Engineer: The target is a DUF2158 domain-containing protein from Dyadobacter sp. CECT 9275: MKVPNTFPRNYSNPEWCPIQIYRKGDTIVLKLNKYHVPLSPGAGNAMESEDHPILGKVILHFHPIANVVFVSLFGEVIRFNEDTCLN

The starting binder is a nanobody, numbered sequentially along its chain: QVQLQESGGGLEQPGGSLRLSCATSGVLKIVLEQGWYRQAPGKQRELVATFLRGGEIAYADFVEGRFTISRDNAKNTVYLQMNGLRPEDTAVYYCHALEFLGRRVRLVHYWGQGTQVTVSS

The predicted pose of the binder on its target:
């Protein structure tokens, strides 16, 4: 169980638009602004996409105990911290 | 080629201490995580402590302040100081690193061979 079991989940980084990760049926989807990117299991406990024409190949890695996710966008890896709406 | 090599495991009494070391040979470029996992017999491998990209350190809840991760970048070595050892800490401890390969847009996990820590019951 490398992926959270409750959705949707929201993450932010001060230099990027926020992301939402949600489940559509059996598929995990990353939402960034207007883009919705389906993800499937890939190597190394990561979720990954096909090449997106704008974002490139997207990799999503949930940290096992910290409330962070590492996301590849535009060929770079970015750390996003999970938002807690009650704080 | 990147290789991780652990040392420092052994047998201790409850309440005792051990210091694990993990030397890295080769060059890691974009490191997302670097730290320690453990695996007890019949259980899944679980995170103990790790440095995260950005400078944050994460500890598993079971650590309860007893373990401290540190590193010496000049020696390419990561340490785990283990104090207040309990029988339930008995496991093989693995050094771990997670690298992002920008050229291929891939994550790569690196694991050491593991070092046994045994705490007598």
């Amino acid at each position: 169980m490398k992926v959270p079991n409750t959705f949707p989940r929201n993450y932010s980084n001060p230099e990027w638009c926020p992301i939402q990760i949600y489940r559509k049926g059996d598929t995990i989807v990353l939402k960034l602004n207007k883009y919705h990117v389906p993800l499937s299991p890939g190597a190394g406990n990561a979720m990954e996409s096909e090449d997106h024409p704008i974002l490139g190949k997207v990799i999503l890695h949930f940290h096992p105990i910290a409330n962070v996710v590492f996301v590849s966008l535009f060929g770079e890896v970015i750390r996003f911290n999970e938002d807690t709406c009650l704080n | 080629q990147v290789q991780l090599q652990e040392s420092g495991g052994g047998l201790e009494q409850p309440g005792g201490s051990l210091r694990l070391s993990c030397a890295t040979s080769g060059v890691l470029k974009i490191v997302l995580e670097q730290g320690w996992y453990r695996q007890a017999p019949g259980k899944q491998r679980e995170l103990v402590a790790t440095f995260l990209r950005g400078g944050e350190i994460a500890y598993a809840d079971f650590v309860e302040g007893r373990f401290t991760i540190s590193r010496d970048n000049a020696k390419n070595t990561v340490y785990l100081q283990m104090n207040g050892l309990r029988p339930e800490d008995t496991a093989v401890y693995y050094c771990h690193a997670l690298e992002f390969l920008g050229r291929r847009v891939r994550l790569v996990h690196y694991w050491g061979q593991g070092t046994q820590v045994t705490v007598s019951s």

Where does it sit?

Analyst: Against target strands bearing I59, H61, F70, V77 and R79, and nearby loops that include H63, I65 and G75. All three CDRs and framework L47 take part. Every structure and binding effect here is a computed estimate, not a measurement.

Engineer: Binder R53 rests on target F70 and makes a backbone hydrogen bond to R79, while binder L107 covers I59 and H61. Tell me what R53W with L107F does to affinity.

Analyst: It leaves predicted affinity about unchanged, so the start remains the working design. W53 keeps the hydrogen bond, and both rings reach more target residues, including V77. Extra contact alone apparently isn't enough.

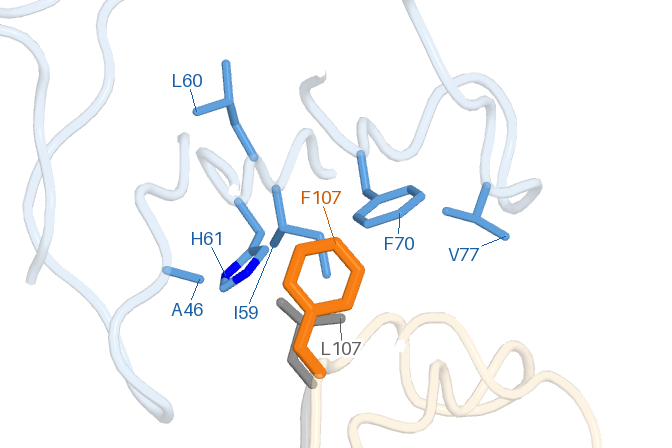
L107F beside target I59, H61 and F70, with the old side chain gray, the new one orange and target residues blue. The close-ups each come from a single predicted structure, whose polar contacts are dashed; the text follows the consensus of the predictions, so the two can differ.

Engineer: In CDR1, L32 lies against target F70 and V77; in CDR2, Y59 grazes I65. Is the L32I, Y59F variant a stronger binder than the working design?

Analyst: No, it is predicted to be weaker. Both keep their partners, but binder A58 leaves I65 and F100 leaves E76. The fit may shift, though neither replacement can be singled out.

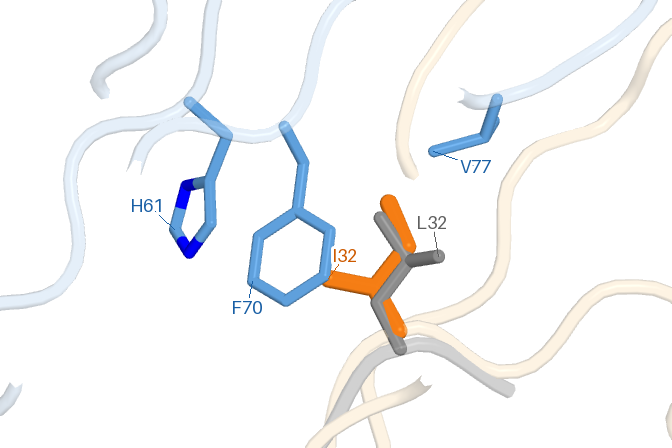
L32I with target H61, F70 and V77.

Engineer: V105 in CDR3 sits against target K57 and I59. Is binding lower or higher after V105L?

Analyst: Lower, in the prediction. Leucine only skims K57, I59 and G75, and binder F100 loses G75 and E76. Valine's compact, branched shape probably seats this loop better.

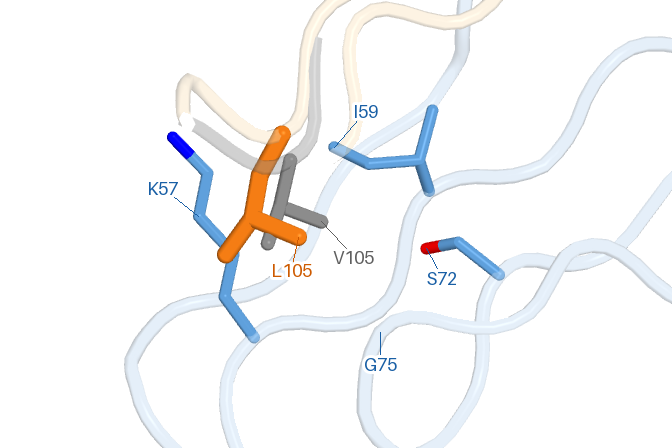
V105L with target K57, I59, S72 and G75.

Engineer: Is V105G, which removes that side chain from K57 and I59, predicted to strengthen or weaken binding?

Analyst: To weaken it greatly. No reliable bound arrangement emerges. Glycine plausibly gives up both packing and loop stiffness.

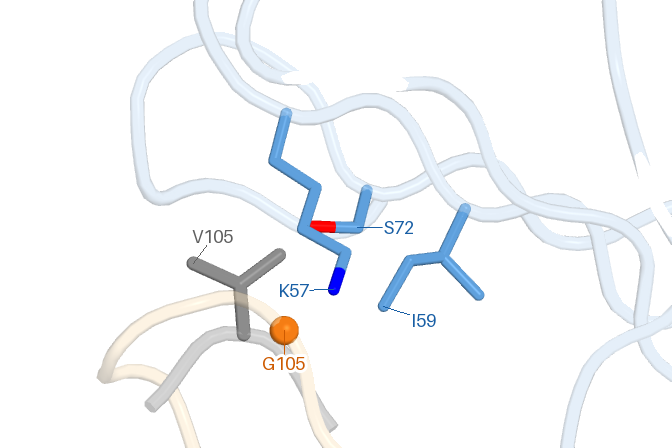
V105G with target K57, I59 and S72.

Engineer: Binder E56 in CDR2 forms a salt bridge with target R79, and L32 touches F70 and V77. What does L32V with E56Q do to affinity?

Analyst: It lowers predicted affinity. V32 no longer reaches V77, and neutral Q56 merely brushes R79 and its surroundings. Lost reach, lost charge or both could be responsible.

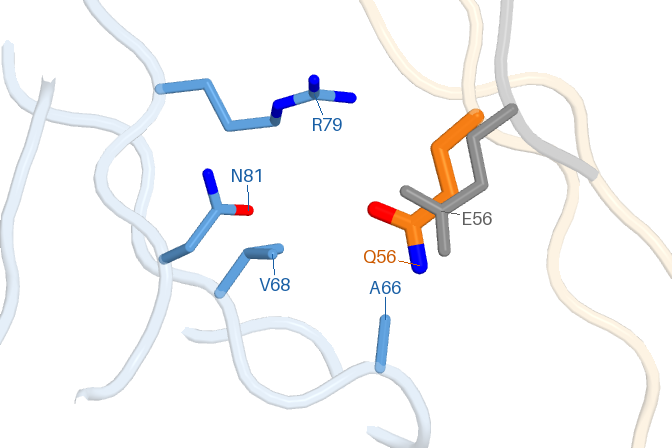
E56Q with target A66, V68, R79 and N81.

Engineer: F100 in CDR3 contacts target S72, G75, E76 and V77. Is F100Y a stronger binder when paired with E56Q at the R79 bridge?

Analyst: No, the pair is computed to be weaker. Y100 retains only S72 and V77, while Q56 touches R79 without a salt bridge. The missing charge is a suspect, but is not isolated here.

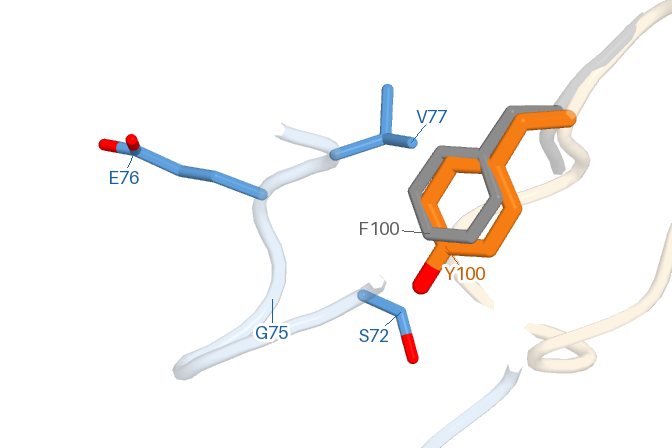
F100Y with target S72, G75, E76 and V77.

Engineer: L52 in CDR2 leans on target H63. Is binding lower or higher after L52I?

Analyst: Predicted binding is higher, and this becomes the working design. I52 keeps H63 and adds F70. Branching nearer the backbone likely presents a nonpolar surface to both rings.

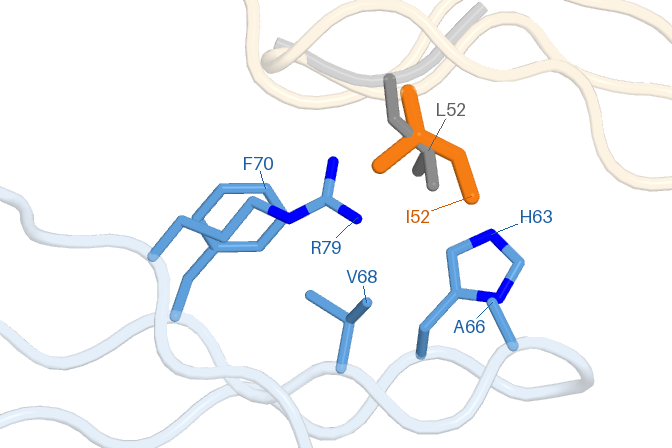
L52I with target H63, F70 and their neighbors.

Engineer: E56 still pairs with R79, and F100 lies along S72 and G75 through V77. Does E56D with F100Y strengthen or weaken binding?

Analyst: It is predicted to strengthen it, and both replacements carry forward. D56 preserves the salt bridge, and Y100 hydrogen-bonds to the backbone of target G75. Tyrosine's hydroxyl may anchor the ring, though this variant cannot divide the credit.

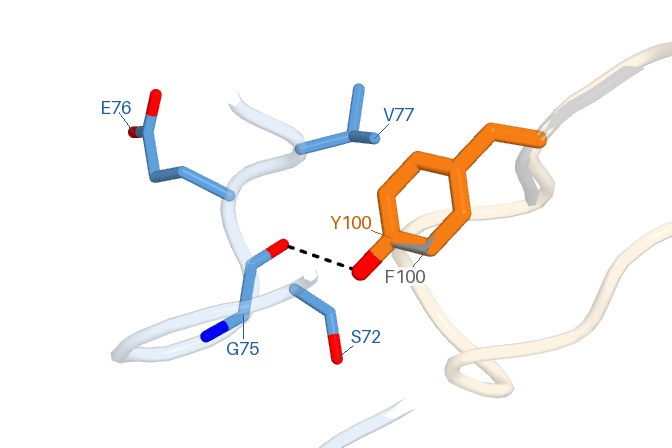
F100Y with target S72, G75, E76 and V77.

Engineer: Binder E33 hydrogen-bonds to target H61 and touches H63; R106 hardly meets I59. What does E33D with R106H do to affinity?

Analyst: It lowers the expected affinity. D33 bonds to H63 instead, H106 has no consistent partner, and Y100 loses G75. The shorter acid may not reach H61, but either replacement could matter.

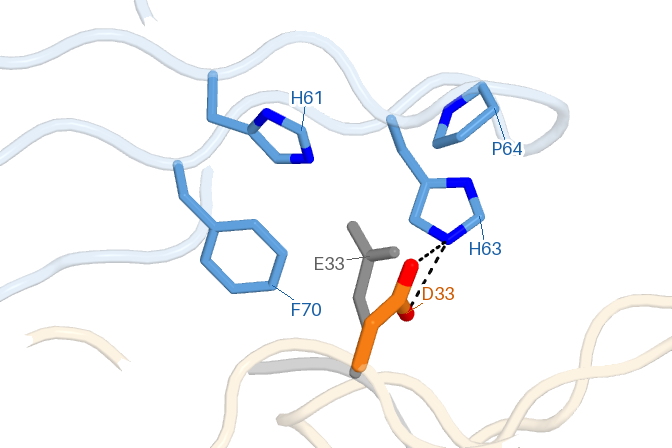
E33D with target H61, H63, P64 and F70.

Engineer: I52 spans target H63 and F70, and V105 now rests on K57. Is the I52Y, V105A variant stronger?

Analyst: No, far weaker by prediction. Y52 adds P64 and A105 still meets K57, but hydrogen bonds from binder Y100 and H109 to the backbones of target G75 and G44 disappear. A bulkier 52 or a smaller 105 may displace CDR3.

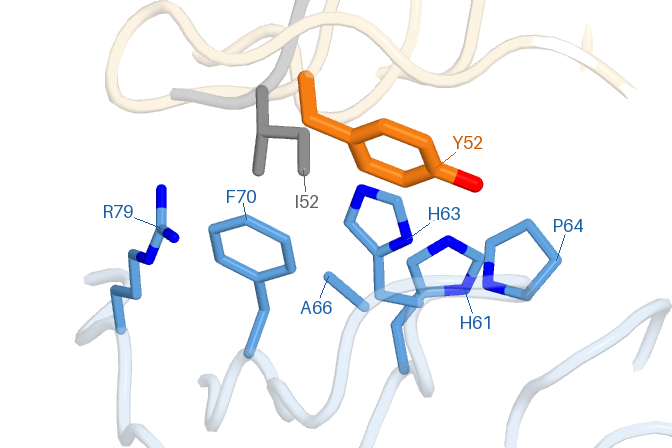
I52Y with target H63, P64, F70 and their neighbors.

Engineer: L32 covers target F70 and V77, and G54 in CDR2 is just in reach of R79. Is binding lower or higher after L32H with G54S?

Analyst: Much lower in the model, which settles on no dependable complex. Polar histidine may suit that hydrophobic patch poorly, or the loop may need glycine's flexibility.

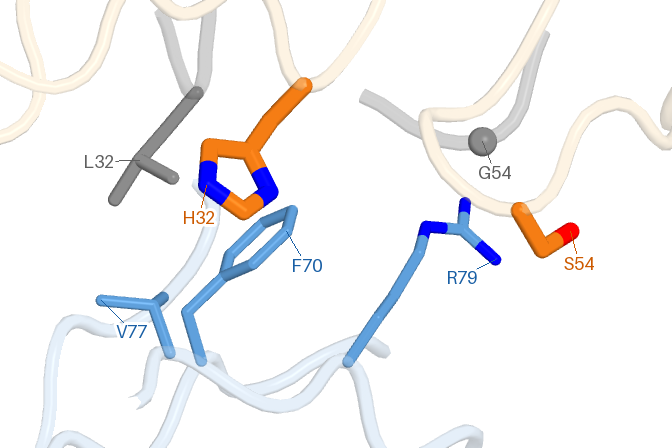
L32H and G54S with target F70, V77 and R79.

Engineer: D56 holds the salt bridge to target R79. Does D56V strengthen or weaken binding?

Analyst: It is predicted to weaken it. Valine scarcely contacts R79. With nothing else replaced, this suggests the negative charge matters, consistent with both glutamine variants.

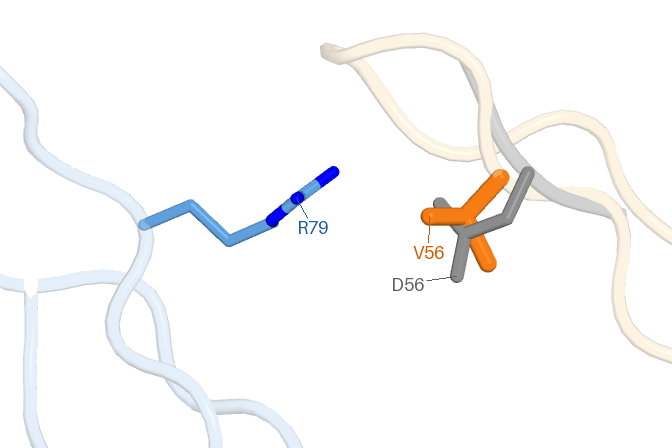
D56V with target R79.

Engineer: Again I52 touches H63 and F70, and V105 touches K57. What does I52L with V105P do to affinity?

Analyst: It sharply lowers predicted affinity. L52 gives up F70, and P105 sits only loosely by K57 and I59. Leucine was already the poorer choice at 52, and proline may also distort CDR3.

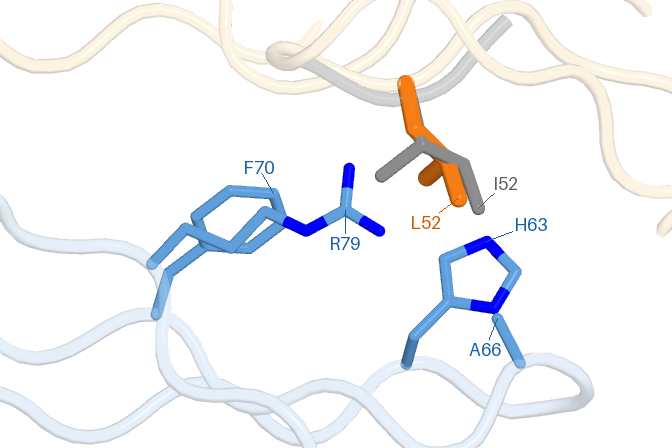
I52L with target H63, A66, F70 and R79.

Engineer: L98 in CDR3 presses against target H61. Is the L98F variant a stronger binder?

Analyst: No, it is modelled as far weaker. F98 still meets H61, but the hydrogen bonds to G75 and G44 vanish, and binder L107 leaves A46. The larger ring probably pushes the loop out of place.

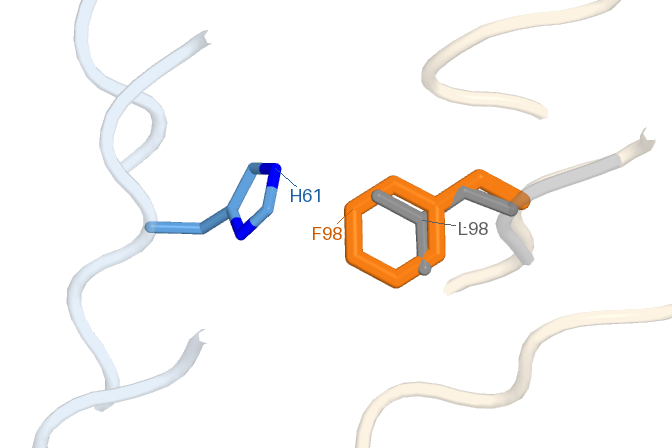
L98F with target H61.

Engineer: G102 in CDR3 brushes target G75, and L107 contacts A46, I59 and H61. Is binding lower or higher after G102K with L107I?

Analyst: Higher, as predicted, so both enter the working design. K102 forms a salt bridge with target E76, while I107 trades I59 for G44. The new charge pair is a plausible contributor, but the repacking may help too.

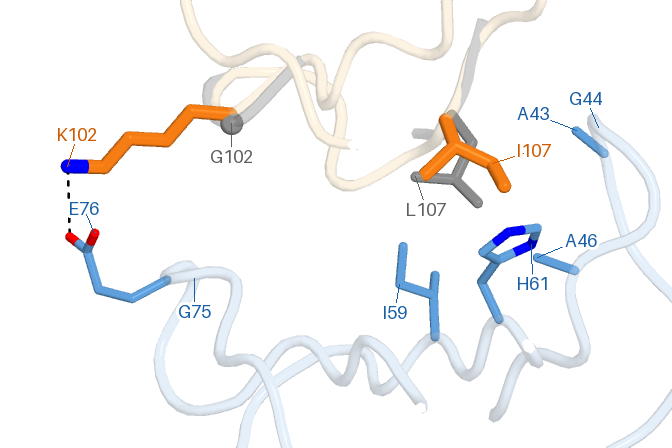
G102K and L107I with target G44, A46, H61, E76 and their neighbors.

Engineer: Y100 lies over target I59, S72, G75 and V77, with its hydrogen bond to G75. Does Y100D strengthen or weaken binding?

Analyst: It is predicted to weaken it severely, leaving no trustworthy placement. Aspartate removes the aromatic surface and brings negative charge near target E76, both likely unfavorable.

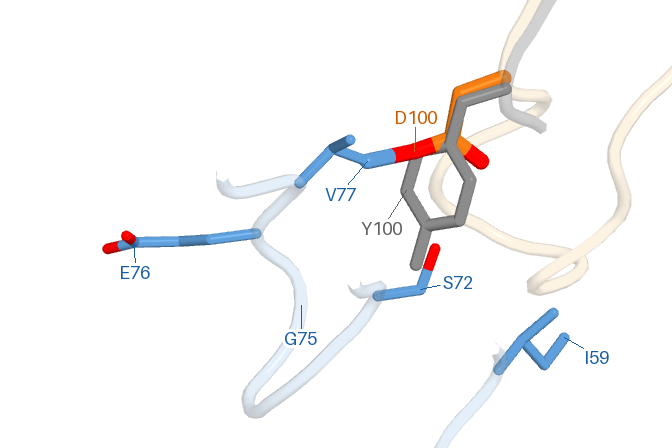
Y100D with target I59, S72, G75, E76 and V77.

Engineer: D56 remains paired with target R79. What does D56E do to affinity?

Analyst: It leaves predicted affinity essentially the same, and D56 stays. Glutamate makes the same salt bridge, so charge seems to matter more than length. That hints that tyrosine supplied the earlier gain from E56D with F100Y.

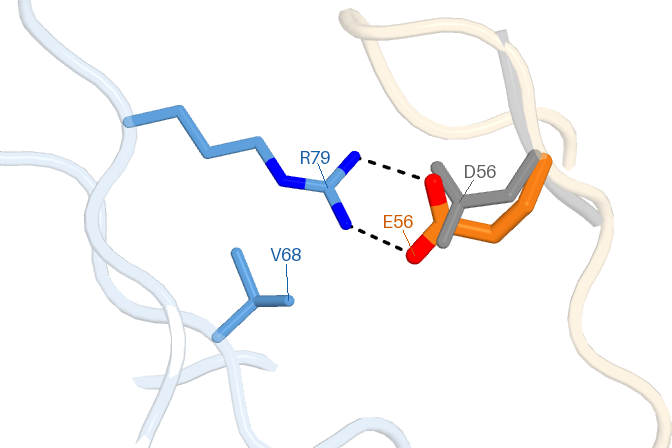
D56E with target V68 and R79.

Engineer: Which design comes out best overall?

Analyst: The one carrying L52I, E56D, F100Y, G102K and L107I. It is predicted to bind far better than the start, with a confidently modelled interface: QVQLQESGGGLEQPGGSLRLSCATSGVLKIVLEQGWYRQAPGKQRELVATFIRGGDIAYADFVEGRFTISRDNAKNTVYLQMNGLRPEDTAVYYCHALEYLKRRVRIVHYWGQGTQVTVSS

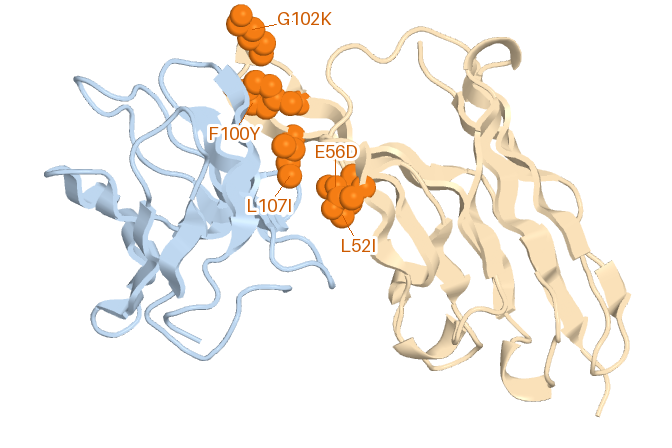
The final complex, with the target pale blue, the binder pale orange and side chains that differ from the start as orange spheres.

Engineer: What does this target want from a binder?

Analyst: The predictions favor closely fitting nonpolar side chains at the center: binder L32 on target F70 and V77, I52 across H63 and F70, L98 on H61, and V105 by K57. I107 covers G44, A46 and H61, though its own benefit is not isolated. Position 100 favors an aromatic ring, best as tyrosine bonded to the G75 backbone.

Around these, they favor an acid of either length at 56 for R79, and probably lysine at 102 for E76 and glutamate at 33 for H61. Binder R53 and H109 add hydrogen bonds involving backbone atoms at R79 and G44.

They disfavor a neutral residue at 56, aspartate at 100 and phenylalanine at 98, and every variant replacing L32 or V105 fares worse, although several include a second replacement. Added bulk is best avoided where it disturbs CDR3, even if it touches more of the target.